# Residue replacements in a nanobody designed against an XRE family transcriptional regulator

Target, an XRE family transcriptional regulator (possibly a single domain of it): MNCYDEIFNTIKKLIENKEISSYQINKYTGISYGNINAMRRGERRIENLSLKNAKILYEYAKKVL

Starting nanobody, numbered sequentially along the chain: QVQLQESGGGLVQAGGSLRLSCAASGGELGLFNMGWFRQAPGKEREFVAASEAYGGKTYYADSVRGRFTISRDNAKNTVYLEMNSLKPEDTAVYYCAAGHAGMEISDFRGQGIFWGQGTQVTVSS

This is the structural model for those sequences.
């Protein structure tokens, strides 16, 4: 598994996790929970995250999952 | 909500040392960018030092580089500022701040910032 797949799959696990609220993700990452909710509804693609936001979400997910 | 409590301030002679502590409750400090800021009477709050979330880089204002060290103890949910070779110009109220991982490290602005009440440091000549 390459590093892109690891980052993508880790963020996907965070987005799919029903126990971690979008508010909690916003609190630690600064990424709007509107965007997080859109990804959870399938209305926004994880692949379209900026490099900065993907890094921030990945690091958060590795810590809390 | 996240609450930050500074301690360790006081009166010290020029050339002396102090270690400030900032303990947190209601949140995990390792997941925040952490900063120390200071404000002297009649002056604007200025950046002193910062530590990135997730064990990232540390940053220092030019005026304190080589004299001050920011560090963390994640097990105690605490961030420190070790101040050496203190000068009268370092006299100020020192504030600890926590910002989300996407926040600009040297200027904590916007929503989602948690500030401590501050601790006074006075350096006599």

All structures and outcomes described here came from computational prediction, and none was measured experimentally.

## CDR3 and CDR1 around target Y28

The first candidate carried H100P in CDR3 and was predicted to strengthen binding. The histidine had rested against target Y28, T29 and G30, where a helix gives way to a loop, and the proline retained T29 and G30. Nearby, binder G102 gained a backbone-to-backbone hydrogen bond with target T29, and binder E104 formed a salt bridge with target K52. Proline restricts the backbone, so it may have held CDR3 in a shape suited to these interactions. This design became the reference, the best so far, on which further candidates were built.

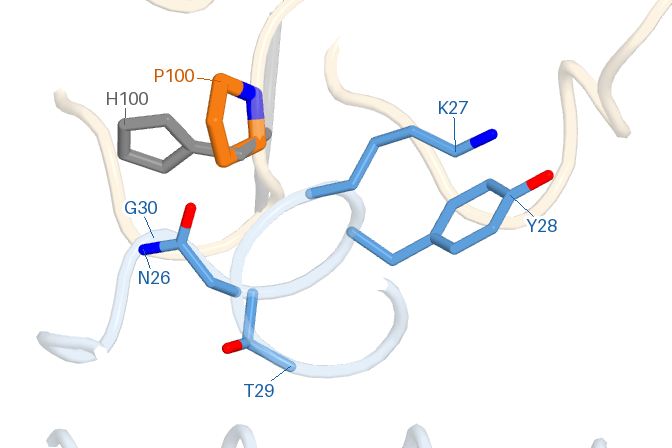
H100P beside target Y28, T29 and G30, with the old side chain in gray, the new one in orange and target residues in blue. Each close-up shows one of several predicted models, with close polar atoms joined by dashes; the text follows the consensus of the predictions, so the two can differ.

L31I, in CDR1, was predicted to be very harmful. The leucine had packed against target Y28, Y60 and K63, whose rings and aliphatic stem offer a largely nonpolar surface. With isoleucine, the nanobody could not be placed reliably on the target. The two side chains are equal in size and similarly hydrophobic, which suggested that shape mattered: isoleucine branches closer to the backbone.

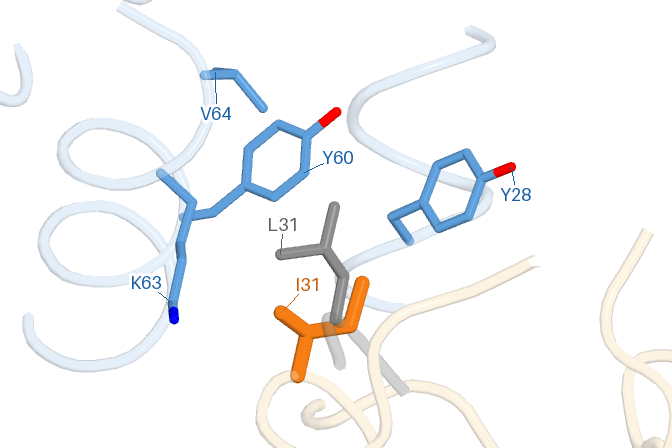
L31I with target Y28, Y60, K63 and V64.

## CDR2 and the flanking loops

Predicted affinity fell with Y54G in CDR2. In the reference, the tyrosine lay against E59 and K63 on the target's C-terminal helix, whereas glycine only grazed K63. An aromatic ring can cover the methylene groups of such long, charged side chains, and losing that cover probably accounted for the decline.

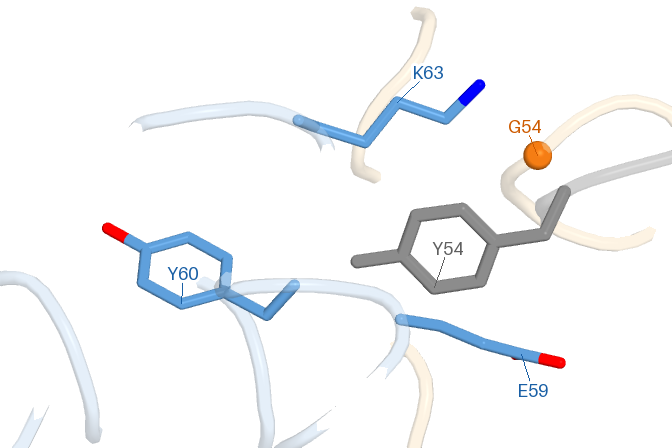
Y54G with target E59, Y60 and K63.

The calculation strongly disfavored F32W in CDR1 combined with A101L in CDR3. Binder F32 had packed on target K27 and Y28, while A101 touched target I56 and shared a backbone hydrogen bond with target Y28. The candidate had no dependable binding geometry. Both replacements added bulk near target Y28 and could have crowded it, but their effects could not be separated.

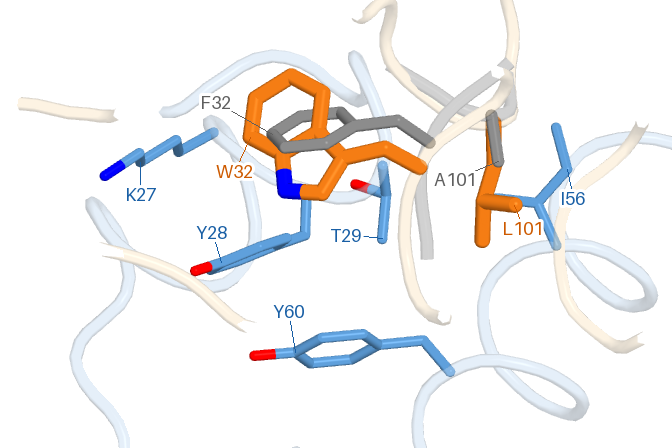
F32W and A101L with target K27, Y28, T29, I56 and Y60.

Together, G26D in CDR1 and E104Y in CDR3 were predicted to be helpful. Binder G26 had only brushed target K27, and the aspartate made no lasting contact. At position 104, the salt bridge to target K52 gave way to packing of the tyrosine against the same lysine. That charge pair was evidently dispensable in this setting, although neither replacement could be credited alone. Both were carried into the new reference.

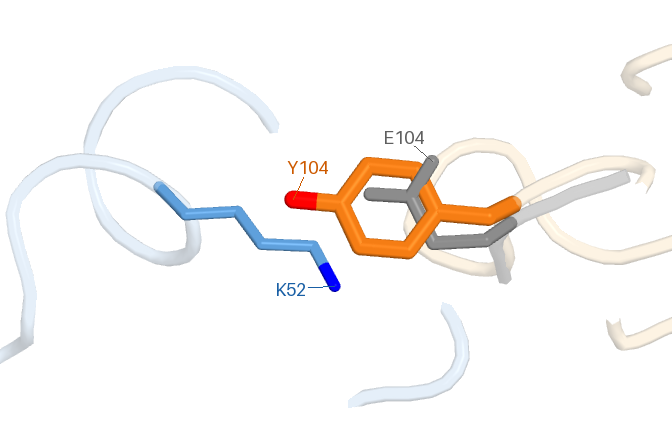
E104Y beside target K52.

## The surface formed by target Y28, Y60 and K63

L31G was predicted to weaken binding greatly. It removed the binder side chain that had lain against target Y28, Y60 and K63, and no credible complex was obtained. Glycine would leave this surface uncovered and might also loosen CDR1.

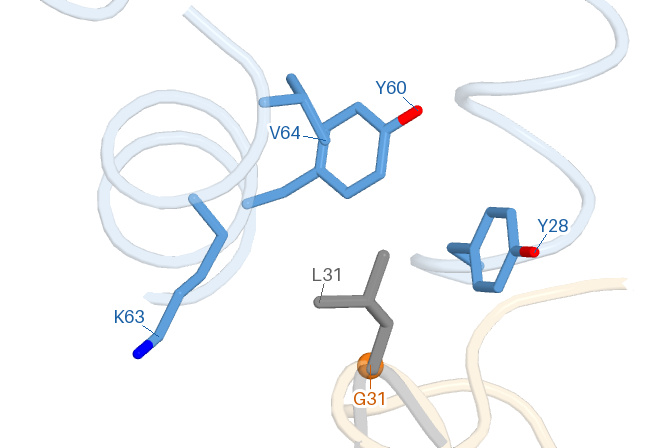
L31G, overlaid on the reference pose, with target Y28, Y60, K63 and V64.

With L31S, predicted affinity also fell steeply. The leucine's packing on the target tyrosines and K63 was replaced by an uncertain placement of the whole nanobody. Serine is short and polar, so its hydroxyl was presumably a poor substitute for a hydrocarbon that reached the aromatic rings.

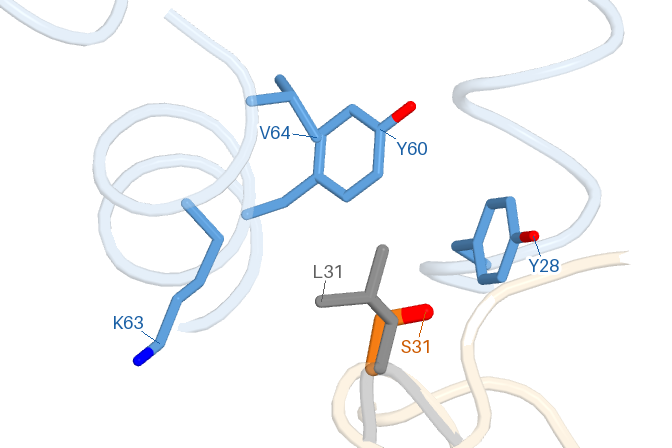
L31S, overlaid on the reference pose, with target Y28, Y60, K63 and V64.

The pair Y54I and P100G was heavily disfavored by the calculation. In this reference, binder Y54 contacted target Y60 as well as E59 and K63, and P100 sat against target T29 and G30. The candidate did not settle into a trustworthy pose. Isoleucine lacks the flat face of tyrosine and glycine lacks the rigidity of proline, and either loss might have been responsible.

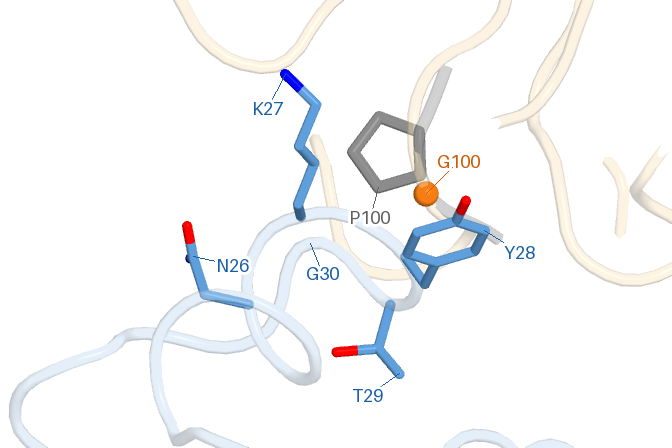
P100G beside target N26, K27, Y28, T29 and G30.

Combining L31T with Y54S was predicted to be very harmful. The original binder residues shared target Y60 and K63, with the leucine extending to Y28 and the tyrosine to E59. Once both were smaller and hydroxyl-tipped, no reliable interface emerged. Much of the packing on the target's C-terminal helix was probably lost, though the share due to each replacement was unknown.

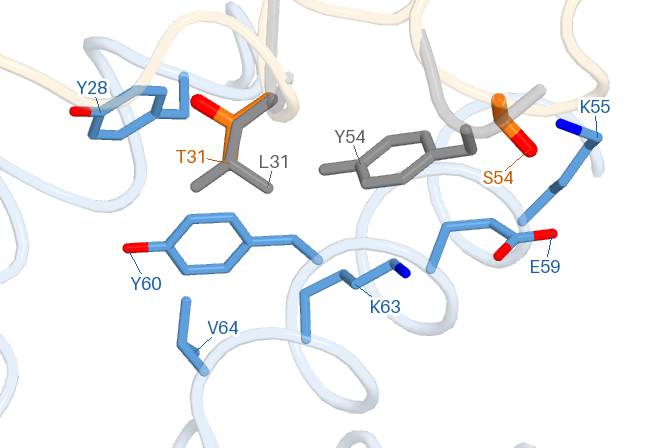
L31T and Y54S, overlaid on the reference pose, with target Y28, E59, Y60 and K63.

## The helix end at target K27 to G30

Predicted affinity dropped sharply when G27M in CDR1 accompanied P100E. Binder G27 had made only glancing contact with target Y28, and P100 had packed on target T29 and G30. The new arrangement could not be modelled with confidence. Glutamate would put a flexible, charged side chain against an uncharged part of the target, while methionine might restrict a CDR1 conformation available to glycine. The pairing did not distinguish these possibilities.

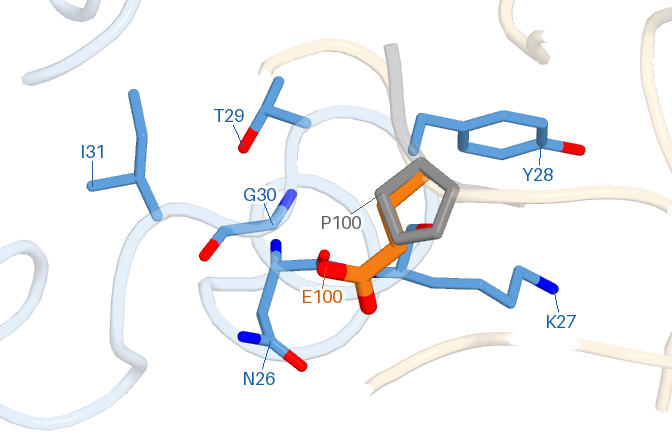
P100E, overlaid on the reference pose, with target Y28, T29, G30 and I31.

E28W with L31R, both in CDR1, was predicted to weaken binding severely. Binder E28 had hydrogen-bonded through its backbone to target Y28, which L31 also touched, along with Y60 and K63. The candidate yielded no convincing pose. Arginine would bring positive charge close to target K63, and the large tryptophan might distort the loop. Given the earlier single replacements, losing the leucine could have sufficed, so little was learned about position 28.

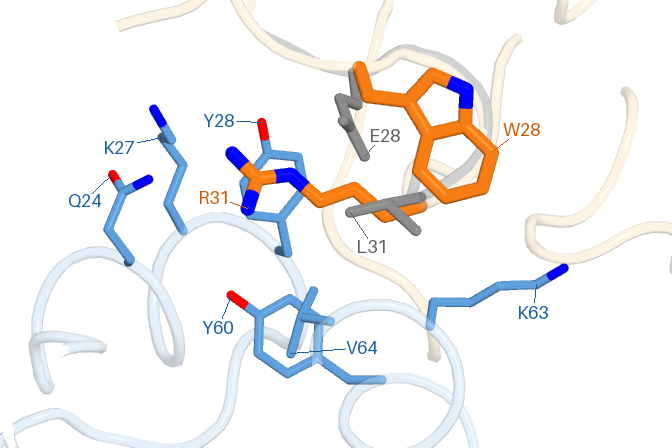
E28W and L31R, overlaid on the reference pose, with target K27, Y28, Y60 and K63.

## CDR3 against target T29, K52 and I56

The calculation strongly disfavored A101I. Like alanine, isoleucine kept the backbone hydrogen bond to target Y28 and the contact with I56, and it additionally packed on T29. However, binder L31 lost contact with target Y60, and binder Y104 with target K52. Branching next to the backbone may have shifted the nanobody, gaining local packing at the expense of the fit elsewhere.

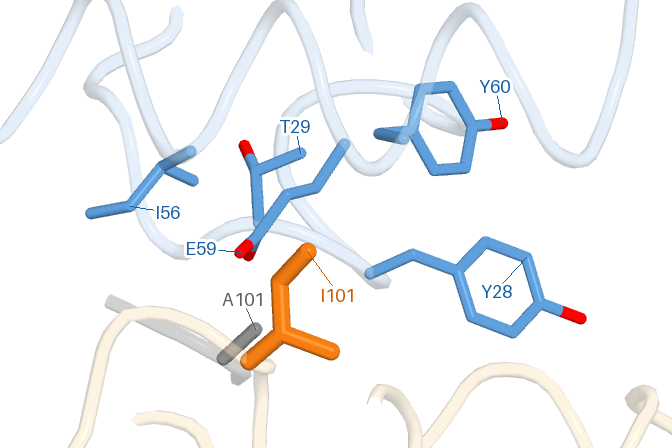
A101I with target Y28, T29, I56, E59 and Y60.

G102V was likewise predicted to be very harmful. The glycine backbone had hydrogen-bonded to the backbone of target T29 and to target K52. Valine preserved both bonds and added packing on target T29, G30, K52 and I56, so the contacts did not explain the result. One possibility was that valine strained a loop conformation that glycine adopts easily.

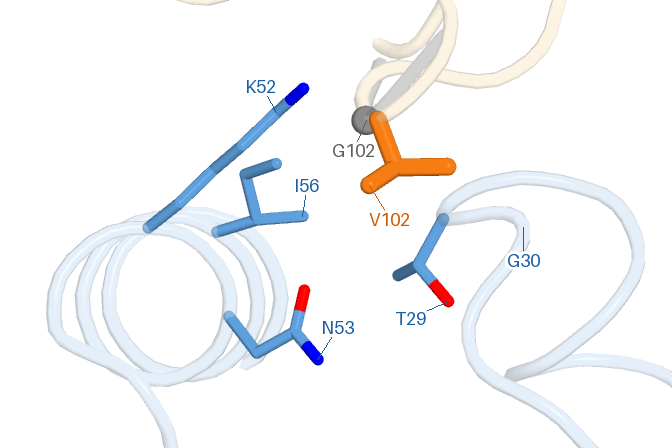
G102V with target T29, G30, K52 and I56.

## Side-chain size and charge across the three loops

For F32H together with Y54Q, predicted affinity fell by a wide margin. The binder's phenylalanine had covered target K27 and Y28, and its tyrosine had covered target E59, Y60 and K63. With histidine and glutamine, the binding mode was unresolved. Both are smaller and more polar than the residues they replaced and probably packed less well, but neither was tested alone.

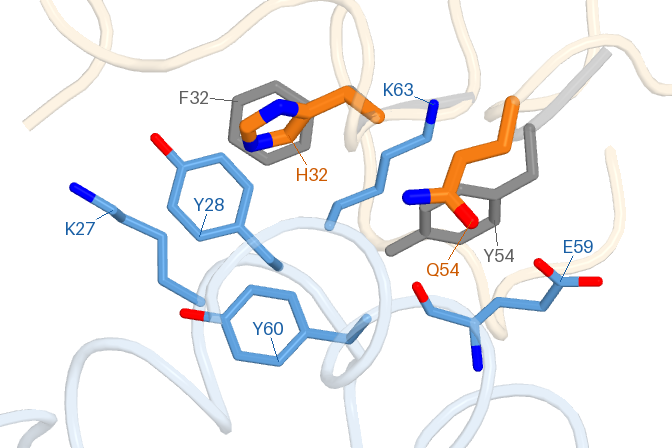
F32H and Y54Q, overlaid on the reference pose, with target K27, Y28, E59, Y60 and K63.

A101Y with Y104D, both in CDR3, was predicted to strengthen binding. Binder Y101 retained the alanine's backbone hydrogen bond to target Y28 and its packing on I56, and it also reached target E59. Unlike the tyrosine it replaced, binder D104 had no persistent target contact, and the hydrogen bond from binder G102 to target K52 disappeared too. The ring at 101, extending along the target helix, was a plausible source of the gain, although it was not isolated. Bulk alone therefore seemed not to explain the result for A101I. Both replacements entered the reference.

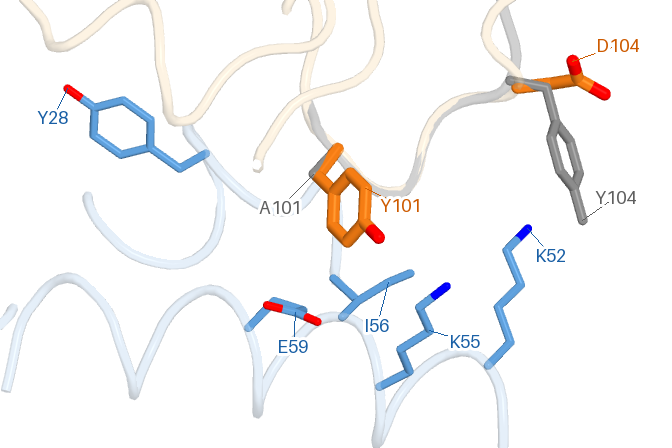
A101Y and Y104D with target Y28, K52, K55, I56 and E59.

G27R was disfavored by the calculation. The glycine had skimmed target Y28, whereas the arginine found no stable partner. Binder D26 gained a salt bridge to target K27, plus a hydrogen bond and packing with target Y28. In exchange, binder E28 lost its backbone hydrogen bond to target Y28, and binder F114 in CDR3 lost its packing on target K27. CDR1 appeared to have rearranged, with the new contacts failing to compensate for the old.

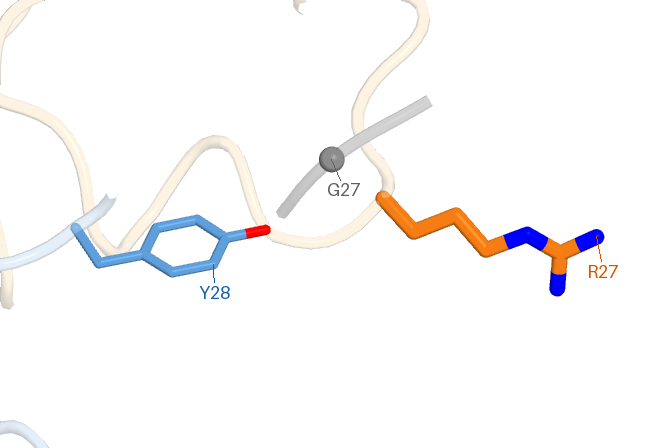
G27R beside target Y28.

L31E was predicted to weaken binding markedly. In place of the leucine's packing on target Y28, Y60 and K63, no well-defined complex was found. Glutamate could in principle pair with K63, but burying a carboxylate against the tyrosine rings would probably cost more than that pairing returned.

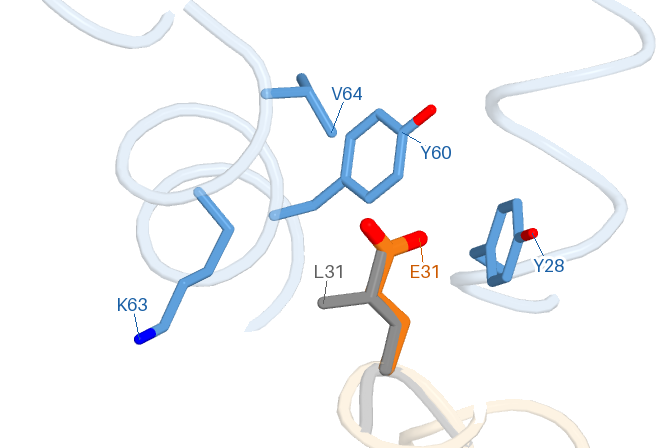
L31E, overlaid on the reference pose, with target Y28, Y60, K63 and V64.

## The resulting interface and the target's preferences

The best design overall differed from the start by G26D, H100P, A101Y and E104D. The calculation favored it strongly over the starting nanobody, although its interface was predicted with only moderate confidence.

Final nanobody: QVQLQESGGGLVQAGGSLRLSCAASDGELGLFNMGWFRQAPGKEREFVAASEAYGGKTYYADSVRGRFTISRDNAKNTVYLEMNSLKPEDTAVYYCAAGPYGMDISDFRGQGIFWGQGTQVTVSS

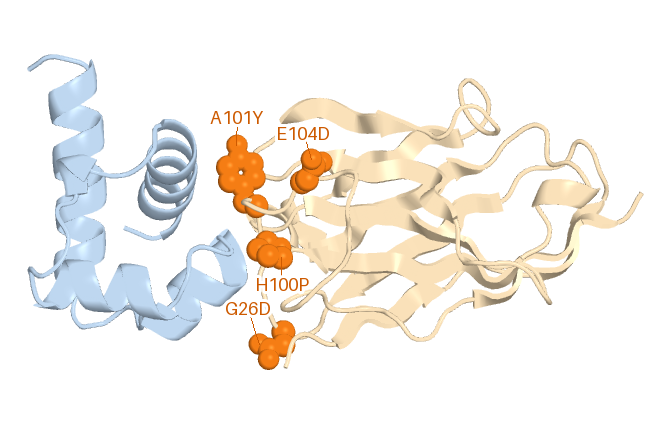
The final complex, with the target in pale blue, the nanobody in pale orange and side chains that differ from the start as orange spheres.

The predictions favored closely fitted nonpolar packing around target Y28 and along the C-terminal helix. Binder position 31 called for leucine against target Y28, Y60 and K63, and even isoleucine was strongly disfavored. Tyrosine was preferred at 54, over target E59, Y60 and K63. Binder F32 covered target K27 and Y28, and F114 also met K27, although the former was changed only in pairs and the latter never.

In CDR3, the favored arrangement was proline at 100 against target T29 and G30, tyrosine at 101 across target I56 and E59, and glycine at 102. Backbone hydrogen bonds from binder residues 28 and 101 to target Y28, and from 102 to target T29, completed the interface. Positions 26 and 104 needed no steady target contact, and a salt bridge to target K52 was not required.

The predictions argued against shrinking or charging position 31, removing the ring at 54, placing side chains branched near the backbone at 101 or 102, and replacing glycine 27 with a long residue. They favored preserving the fit of the loops as a whole over adding local contacts that disturbed it.